Mutating a minibinder against a halobacterial DUF7344 domain

The binder covers a stretch of the target where a helix runs into a short loop and another helix begins. Acidic side chains surround exposed nonpolar ones, including an isoleucine, a proline and tyrosines. The target is a DUF7344 domain-containing protein from Halobacteria, and the binder has 65 residues in two helices. All structures and binding outcomes here are computed predictions, and none comes from an assay.

Target sequence: MKTKPDDSSSGTSTGDLNPTTIFDLLAHDHRRYTLHYLSQKVGAVSLGDLAEQIAIWEADPTYDYYERVLTGLHHTHLPKLAGAGVVCYDVERETVEALDAVDCLTPHLTLTAAADLQ

Starting binder: PSAAVLRSIASVLKRELRKSFRKLIRRKAAKKKAGEEEEDEEDEEEERKIRSLLKLKRAALRALQ

Backbone model:
């Protein structure tokens, strides 16, 4: 019949990001703001709430900037983060949720938090 | 004023700013959905309030530095 050793110790996963990818993901302030926001929440969060908070953090709480943030999140930043496996972006529900791989980014986010979140 | 007082002031201002901005977002989004995007006096008043709150919050935070 069959025996099934199921222990694999060398698989590649999206949770193991190399430093070049990490710094590329963190090279845009809206991506860093997204990750800061998700670190403060449990579960999925709405893009509306996220964009609202980003506009406030950027000291530009206007409807026009809020709309621009939403557009950039939808077309650029959330797809990039999702493609790297660090978030789950549900386009239909308009929600985003951190995945376990985000932990690779946490030490770097801690270094930027004081400057970003003023 | 003490750092604790300034932090308390900044916290209140952050909450009020979020409330006002959320109200403006909801009003503008509803108008866009209805096809009516003309600003009215209430939008202008809320925008002025948001700018004032932001200015005060920045001043309180700068005083903490």

From the binder's first helix, Phe21 rests against target Glu52, Ala55, Ile56, Pro61 and Thr62, and Ile25 against Glu52, Tyr63 and Tyr66. From the second, Ile50 and Leu54 meet the target's loop. Each variant is built on the template, meaning the best design so far. Mutated residues always belong to the binder.

1. Leu54→Ala probably binds far more loosely than the template. Leu54 lies against target Ala59 and Pro61, and the alanine variant finds no reliable binding position. A methyl group may cover too little of the loop in this setting.

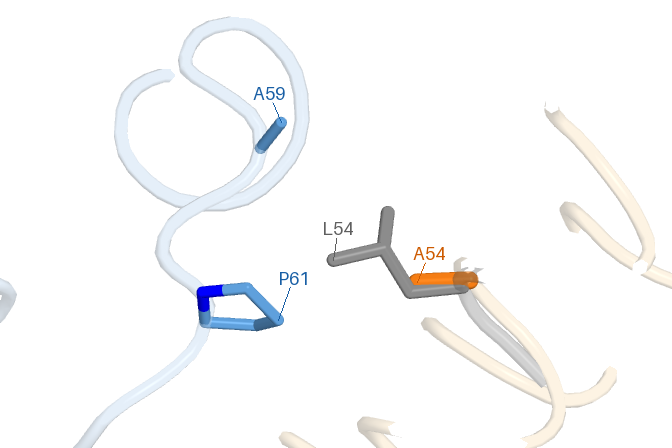
Leu54→Ala overlaid on the template's pose near target Ala59 and Pro61, with the old side chain gray, the new orange and target residues blue. Here and below, any dashes link polar atoms that lie close in one sampled model; the text goes by what most predictions agree on, which may be fewer bonds.

2. The binder carrying Ala29→Pro is predicted to underperform the template badly. Ala29 only grazes target Tyr63, yet the variant's placement becomes uncertain. Proline lacks the backbone NH that helical hydrogen bonding needs, so it may distort the first helix.

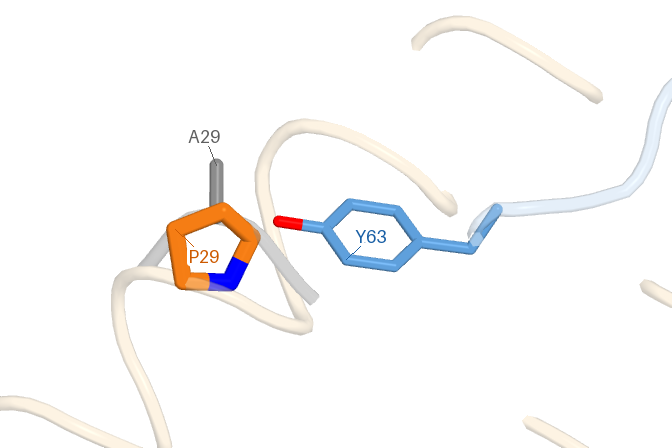
Ala29→Pro beside target Tyr63.

3. With Arg22→Phe, modelled binding is greatly reduced. Arg22 leans on target Glu52 and forms a salt bridge with it, whereas the variant has no dependable pose. An uncharged ring is presumably a poor partner for this acidic patch.

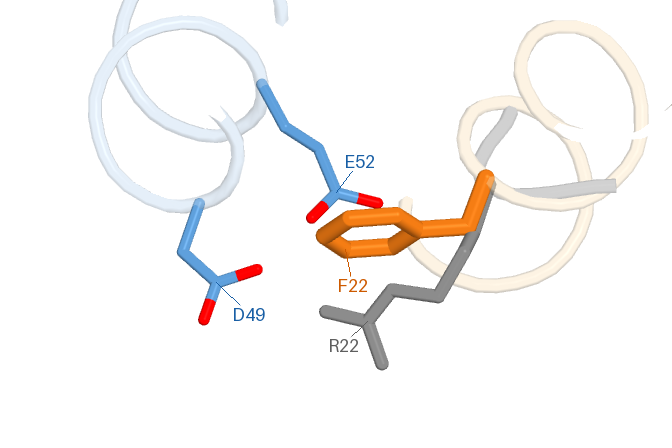
Arg22→Phe overlaid on the template's pose near target Asp49 and Glu52.

4. Gln65→Met is probably looser than the template. Neither side chain holds a steady target contact from the binder's C-terminus. Binder Leu17 settles against target Ile56 and binder Arg22 pairs with Asp49, so the contacts leave the decline unexplained.

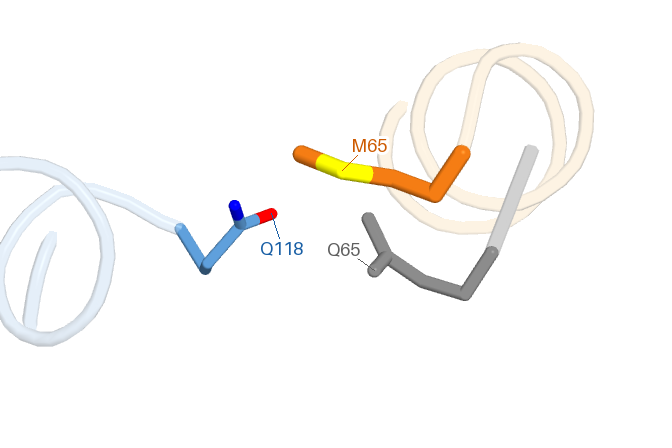
Gln65→Met near target Gln118.

5. A binder with Ile50→Val, Leu54→Ala and Lys57→Ser is expected to underperform the template. Valine keeps the contact with target Pro61, but Ala54 loses Ala59 and just brushes Pro61. Position 57 has no lasting contact either way, and Arg22 again reaches target Asp49. Thinner coverage of the loop may contribute, though the mutations cannot be separated.

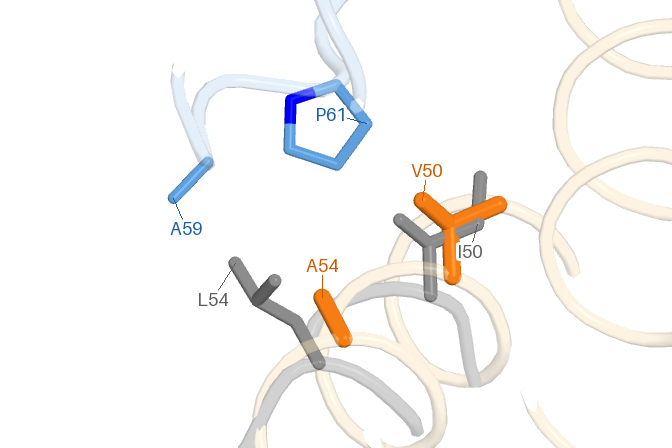
Ile50→Val and Leu54→Ala beside target Ala59 and Pro61.

6. Leu17→Val gives predicted binding comparable to the template's. Leucine skims target Ile56 and Pro61, while valine sits firmly on Ile56. Binder Arg22 gains the bridge to Asp49, but Leu54 loses its hold on Ala59. The changes may offset each other, and leucine stays.

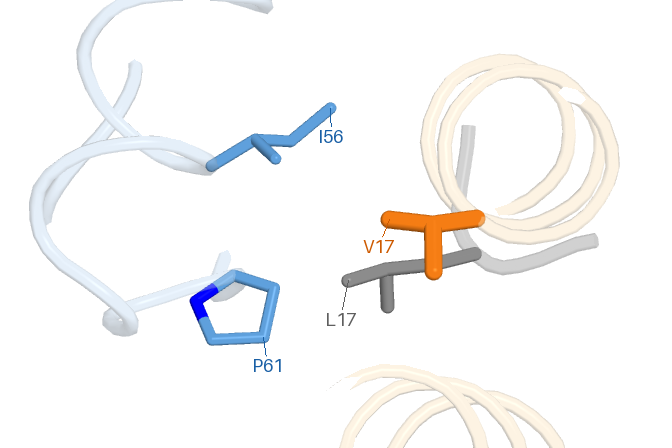
Leu17→Val beside target Ile56 and Pro61.

7. Ala29→Tyr, Lys32→Arg and Arg58→Trp together are probably far looser than the template. Originally Lys32 pairs with target Glu67, while Ala29 and Arg58 lightly touch Tyr63 and Ala59 respectively. The variant cannot be placed with confidence. Bulky rings might crowd the interface's edges, but no single mutation can be blamed.

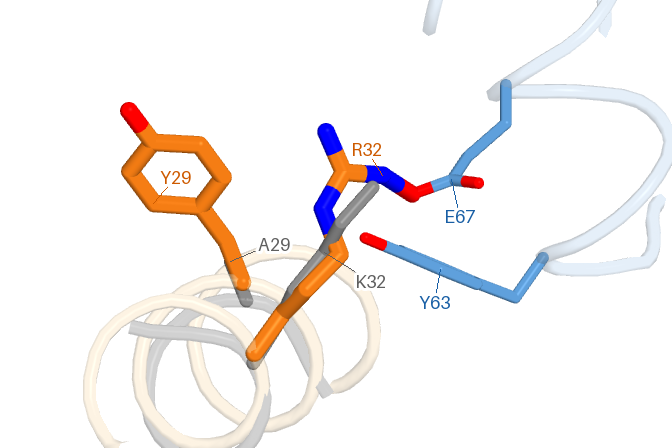
Ala29→Tyr and Lys32→Arg near target Tyr63 and Glu67.

8. The binder carrying Arg58→Asn is predicted to outperform the template, and replaces it. Arginine's faint contact with target Ala59 disappears, and asparagine makes no steady one here. Binder Leu17 now rests on Ile56 and Arg22 bridges to Asp49. Those gains also appear in variant 4, so they cannot be the whole explanation.

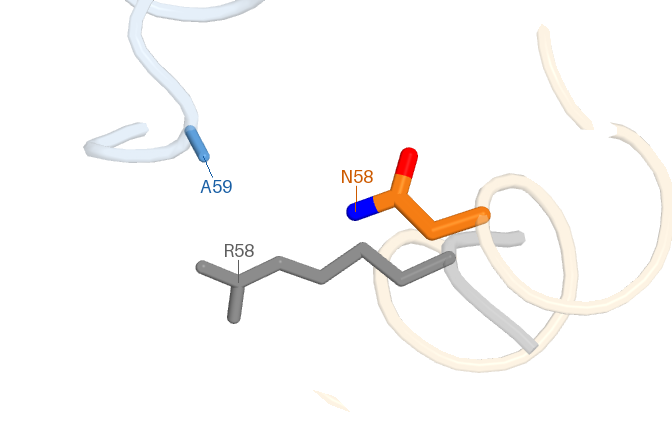
Arg58→Asn near target Ala59.

9. With Phe21→Asn, Lys28→Arg and Lys57→Arg, computed binding falls sharply. In the template, Phe21 spans the target's helix and loop, Lys28 lies on Tyr63 and Lys57 grazes Ile56. No credible pose remains. Trading a central ring for a small polar amide is plausibly costly, but either arginine could also be responsible.

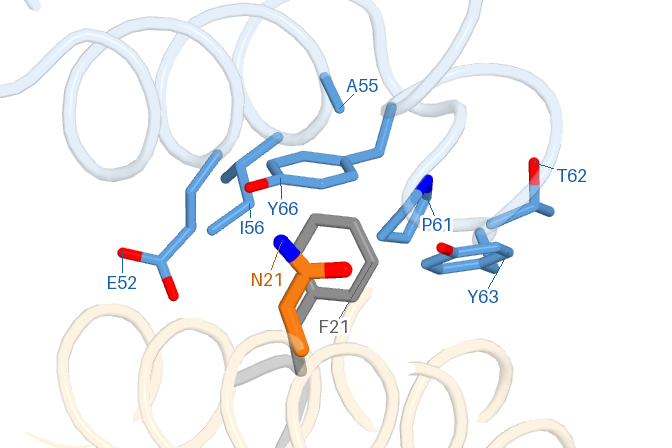
Phe21→Asn overlaid on the template's pose among target Glu52, Ala55, Ile56, Pro61, Thr62, Tyr63 and Tyr66.

10. Arg15→Pro is probably looser than the template. Neither residue keeps contact with the target. As at position 29, proline may disturb the helix that presents the binding side chains.

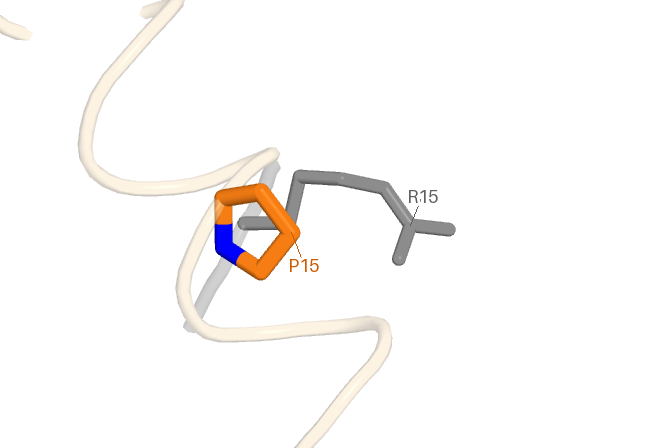
Arg15→Pro, with no target residue close enough to draw.

11. The binder carrying Lys14→Gln is expected to outperform the template and is carried forward. Lysine hydrogen-bonds to the backbone of the target's terminal Gln118, whereas glutamine bonds to Gln53 in the target helix. This partner may be a firmer anchor than a chain end. The improvement comes despite losing the salt bridge from binder Lys32 to target Glu67.

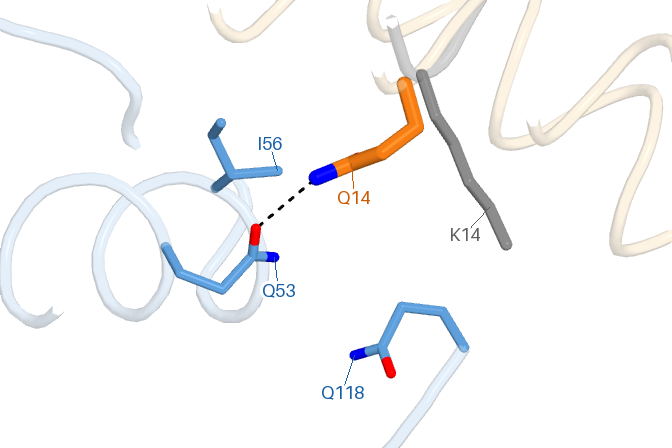
Lys14→Gln near target Gln53, Ile56 and Gln118.

12. Lys57→Arg greatly reduces modelled binding. Both residues are positive and barely reach target Ile56, so the contacts do not account for the drop. This mutation is also present in variant 9, another reason not to assign that result to Phe21 alone.

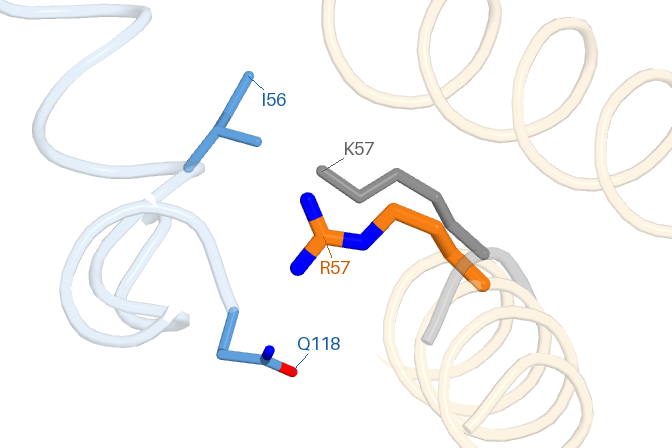
Lys57→Arg near target Ile56 and Gln118.

13. Ile50→Leu is probably looser than the template. Both isomers rest on target Pro61. Their different branching may alter the fit, though the contacts show no difference.

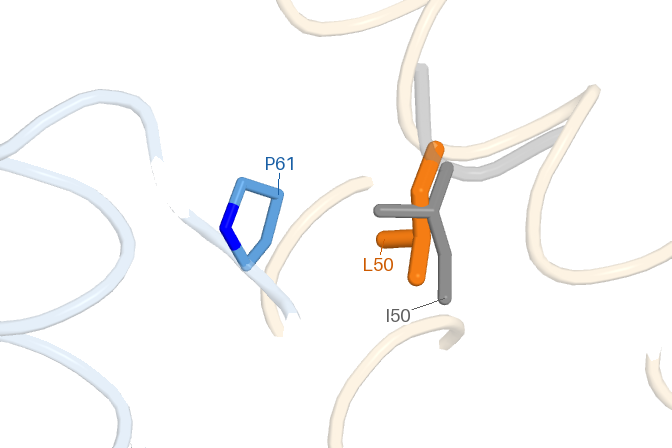
Ile50→Leu beside target Pro61.

14. A binder with Lys19→Ser, Ile50→Leu and Leu54→Ala is predicted to outperform the template, and takes its place. Position 19 stays clear of the target, Leu50 keeps Pro61, and Ala54 retains only Ala59. Binder Glu47 now lies against target Thr62 and hydrogen-bonds to the backbone of Tyr63, while binder Arg51 forms a salt bridge with Asp60. Leu50 and Ala54 each fare worse as single mutations in earlier templates. Together they may let the second helix seat differently, but Ser19 is never tested alone and credit belongs to the whole set.

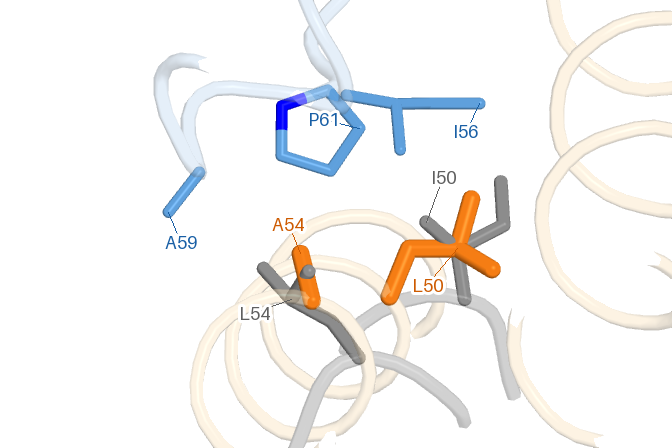
Ile50→Leu and Leu54→Ala near target Ile56, Ala59 and Pro61.

15. With Lys32→Asn, predicted binding stays about level. Lysine's glancing contact with target Tyr63 becomes a hydrogen bond. Binder Asn58 gains packing and a backbone hydrogen bond with target Gln118, while binder Leu61 lets go of it. These peripheral exchanges seem to balance, and the template keeps lysine.

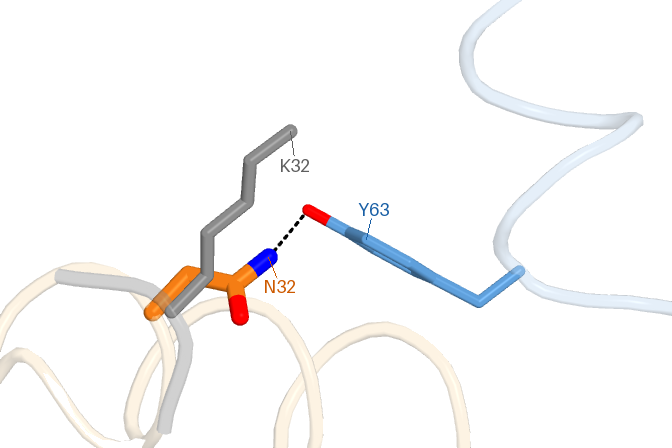
Lys32→Asn beside target Tyr63.

16. Ala54→Gly is probably looser than the template. Removing the methyl group ends the contact with target Ala59. Glycine also tends to destabilize helices, and either effect could contribute.

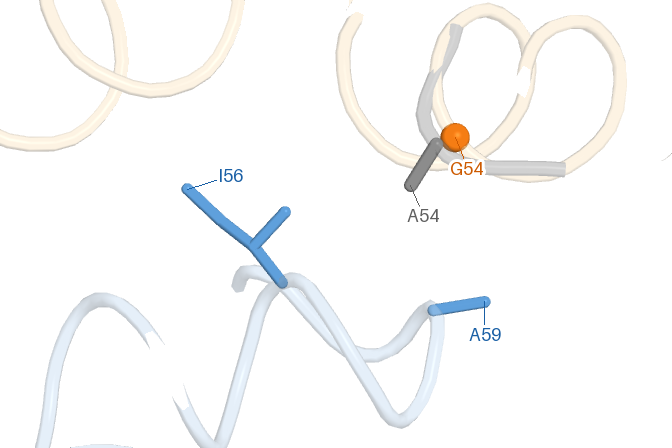
Ala54→Gly near target Ile56 and Ala59.

17. The binder carrying Glu47→Asp is expected to underperform the template. Aspartate keeps the charge but loses both the packing on target Thr62 and the hydrogen bond to Tyr63's backbone. Binder Leu24 gains contact with Tyr63, apparently without compensating. Being a methylene shorter, aspartate probably cannot reach as glutamate does.

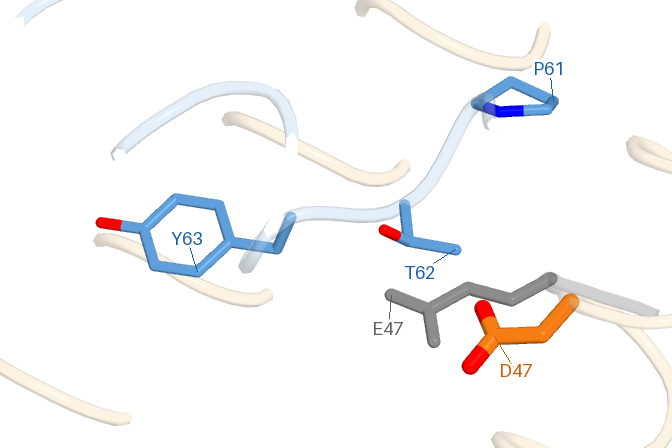
Glu47→Asp near target Pro61, Thr62 and Tyr63.

The best design is variant 14, which carries Lys14→Gln, Lys19→Ser, Ile50→Leu, Leu54→Ala and Arg58→Asn. Its interface is modelled with confidence, and its predicted binding is far better than the starting design's.

Final binder: PSAAVLRSIASVLQRELRSSFRKLIRRKAAKKKAGEEEEDEEDEEEERKLRSLAKLKNAALRALQ

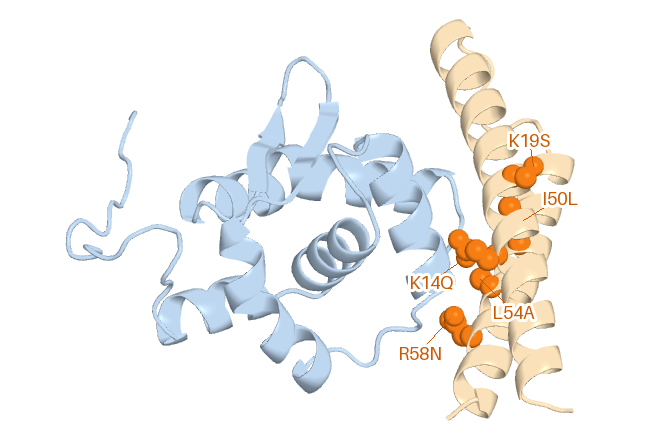
The final complex, with the target pale blue, the binder pale orange and side chains that differ from the start as orange spheres.

The predictions favor a nonpolar center bordered by polar partners. In the binder's first helix, aromatic Phe21 spans target Ile56, Pro61 and their neighbors, Leu17 covers Ile56, and Ile25 meets Tyr63 and Tyr66, although neither Phe21 nor Ile25 is mutated alone. The acidic patch suits long positive side chains, with Arg18 pairing with Glu52 and Arg22 with Asp49 and Glu52. Target Gln53 is well served by a neutral amide at position 14.

In the second helix, the predictions favor Leu50 on target Pro61 and a small Ala54 on Ala59, but only as introduced together with Ser19. Position 47 needs glutamate's reach to the Tyr63 backbone, Arg51 complements Asp60, and asparagine does better than arginine at 58. They disfavor proline in the first helix, phenylalanine at 22, glycine at 54 and, for reasons the contacts do not reveal, arginine at 57 and methionine at 65.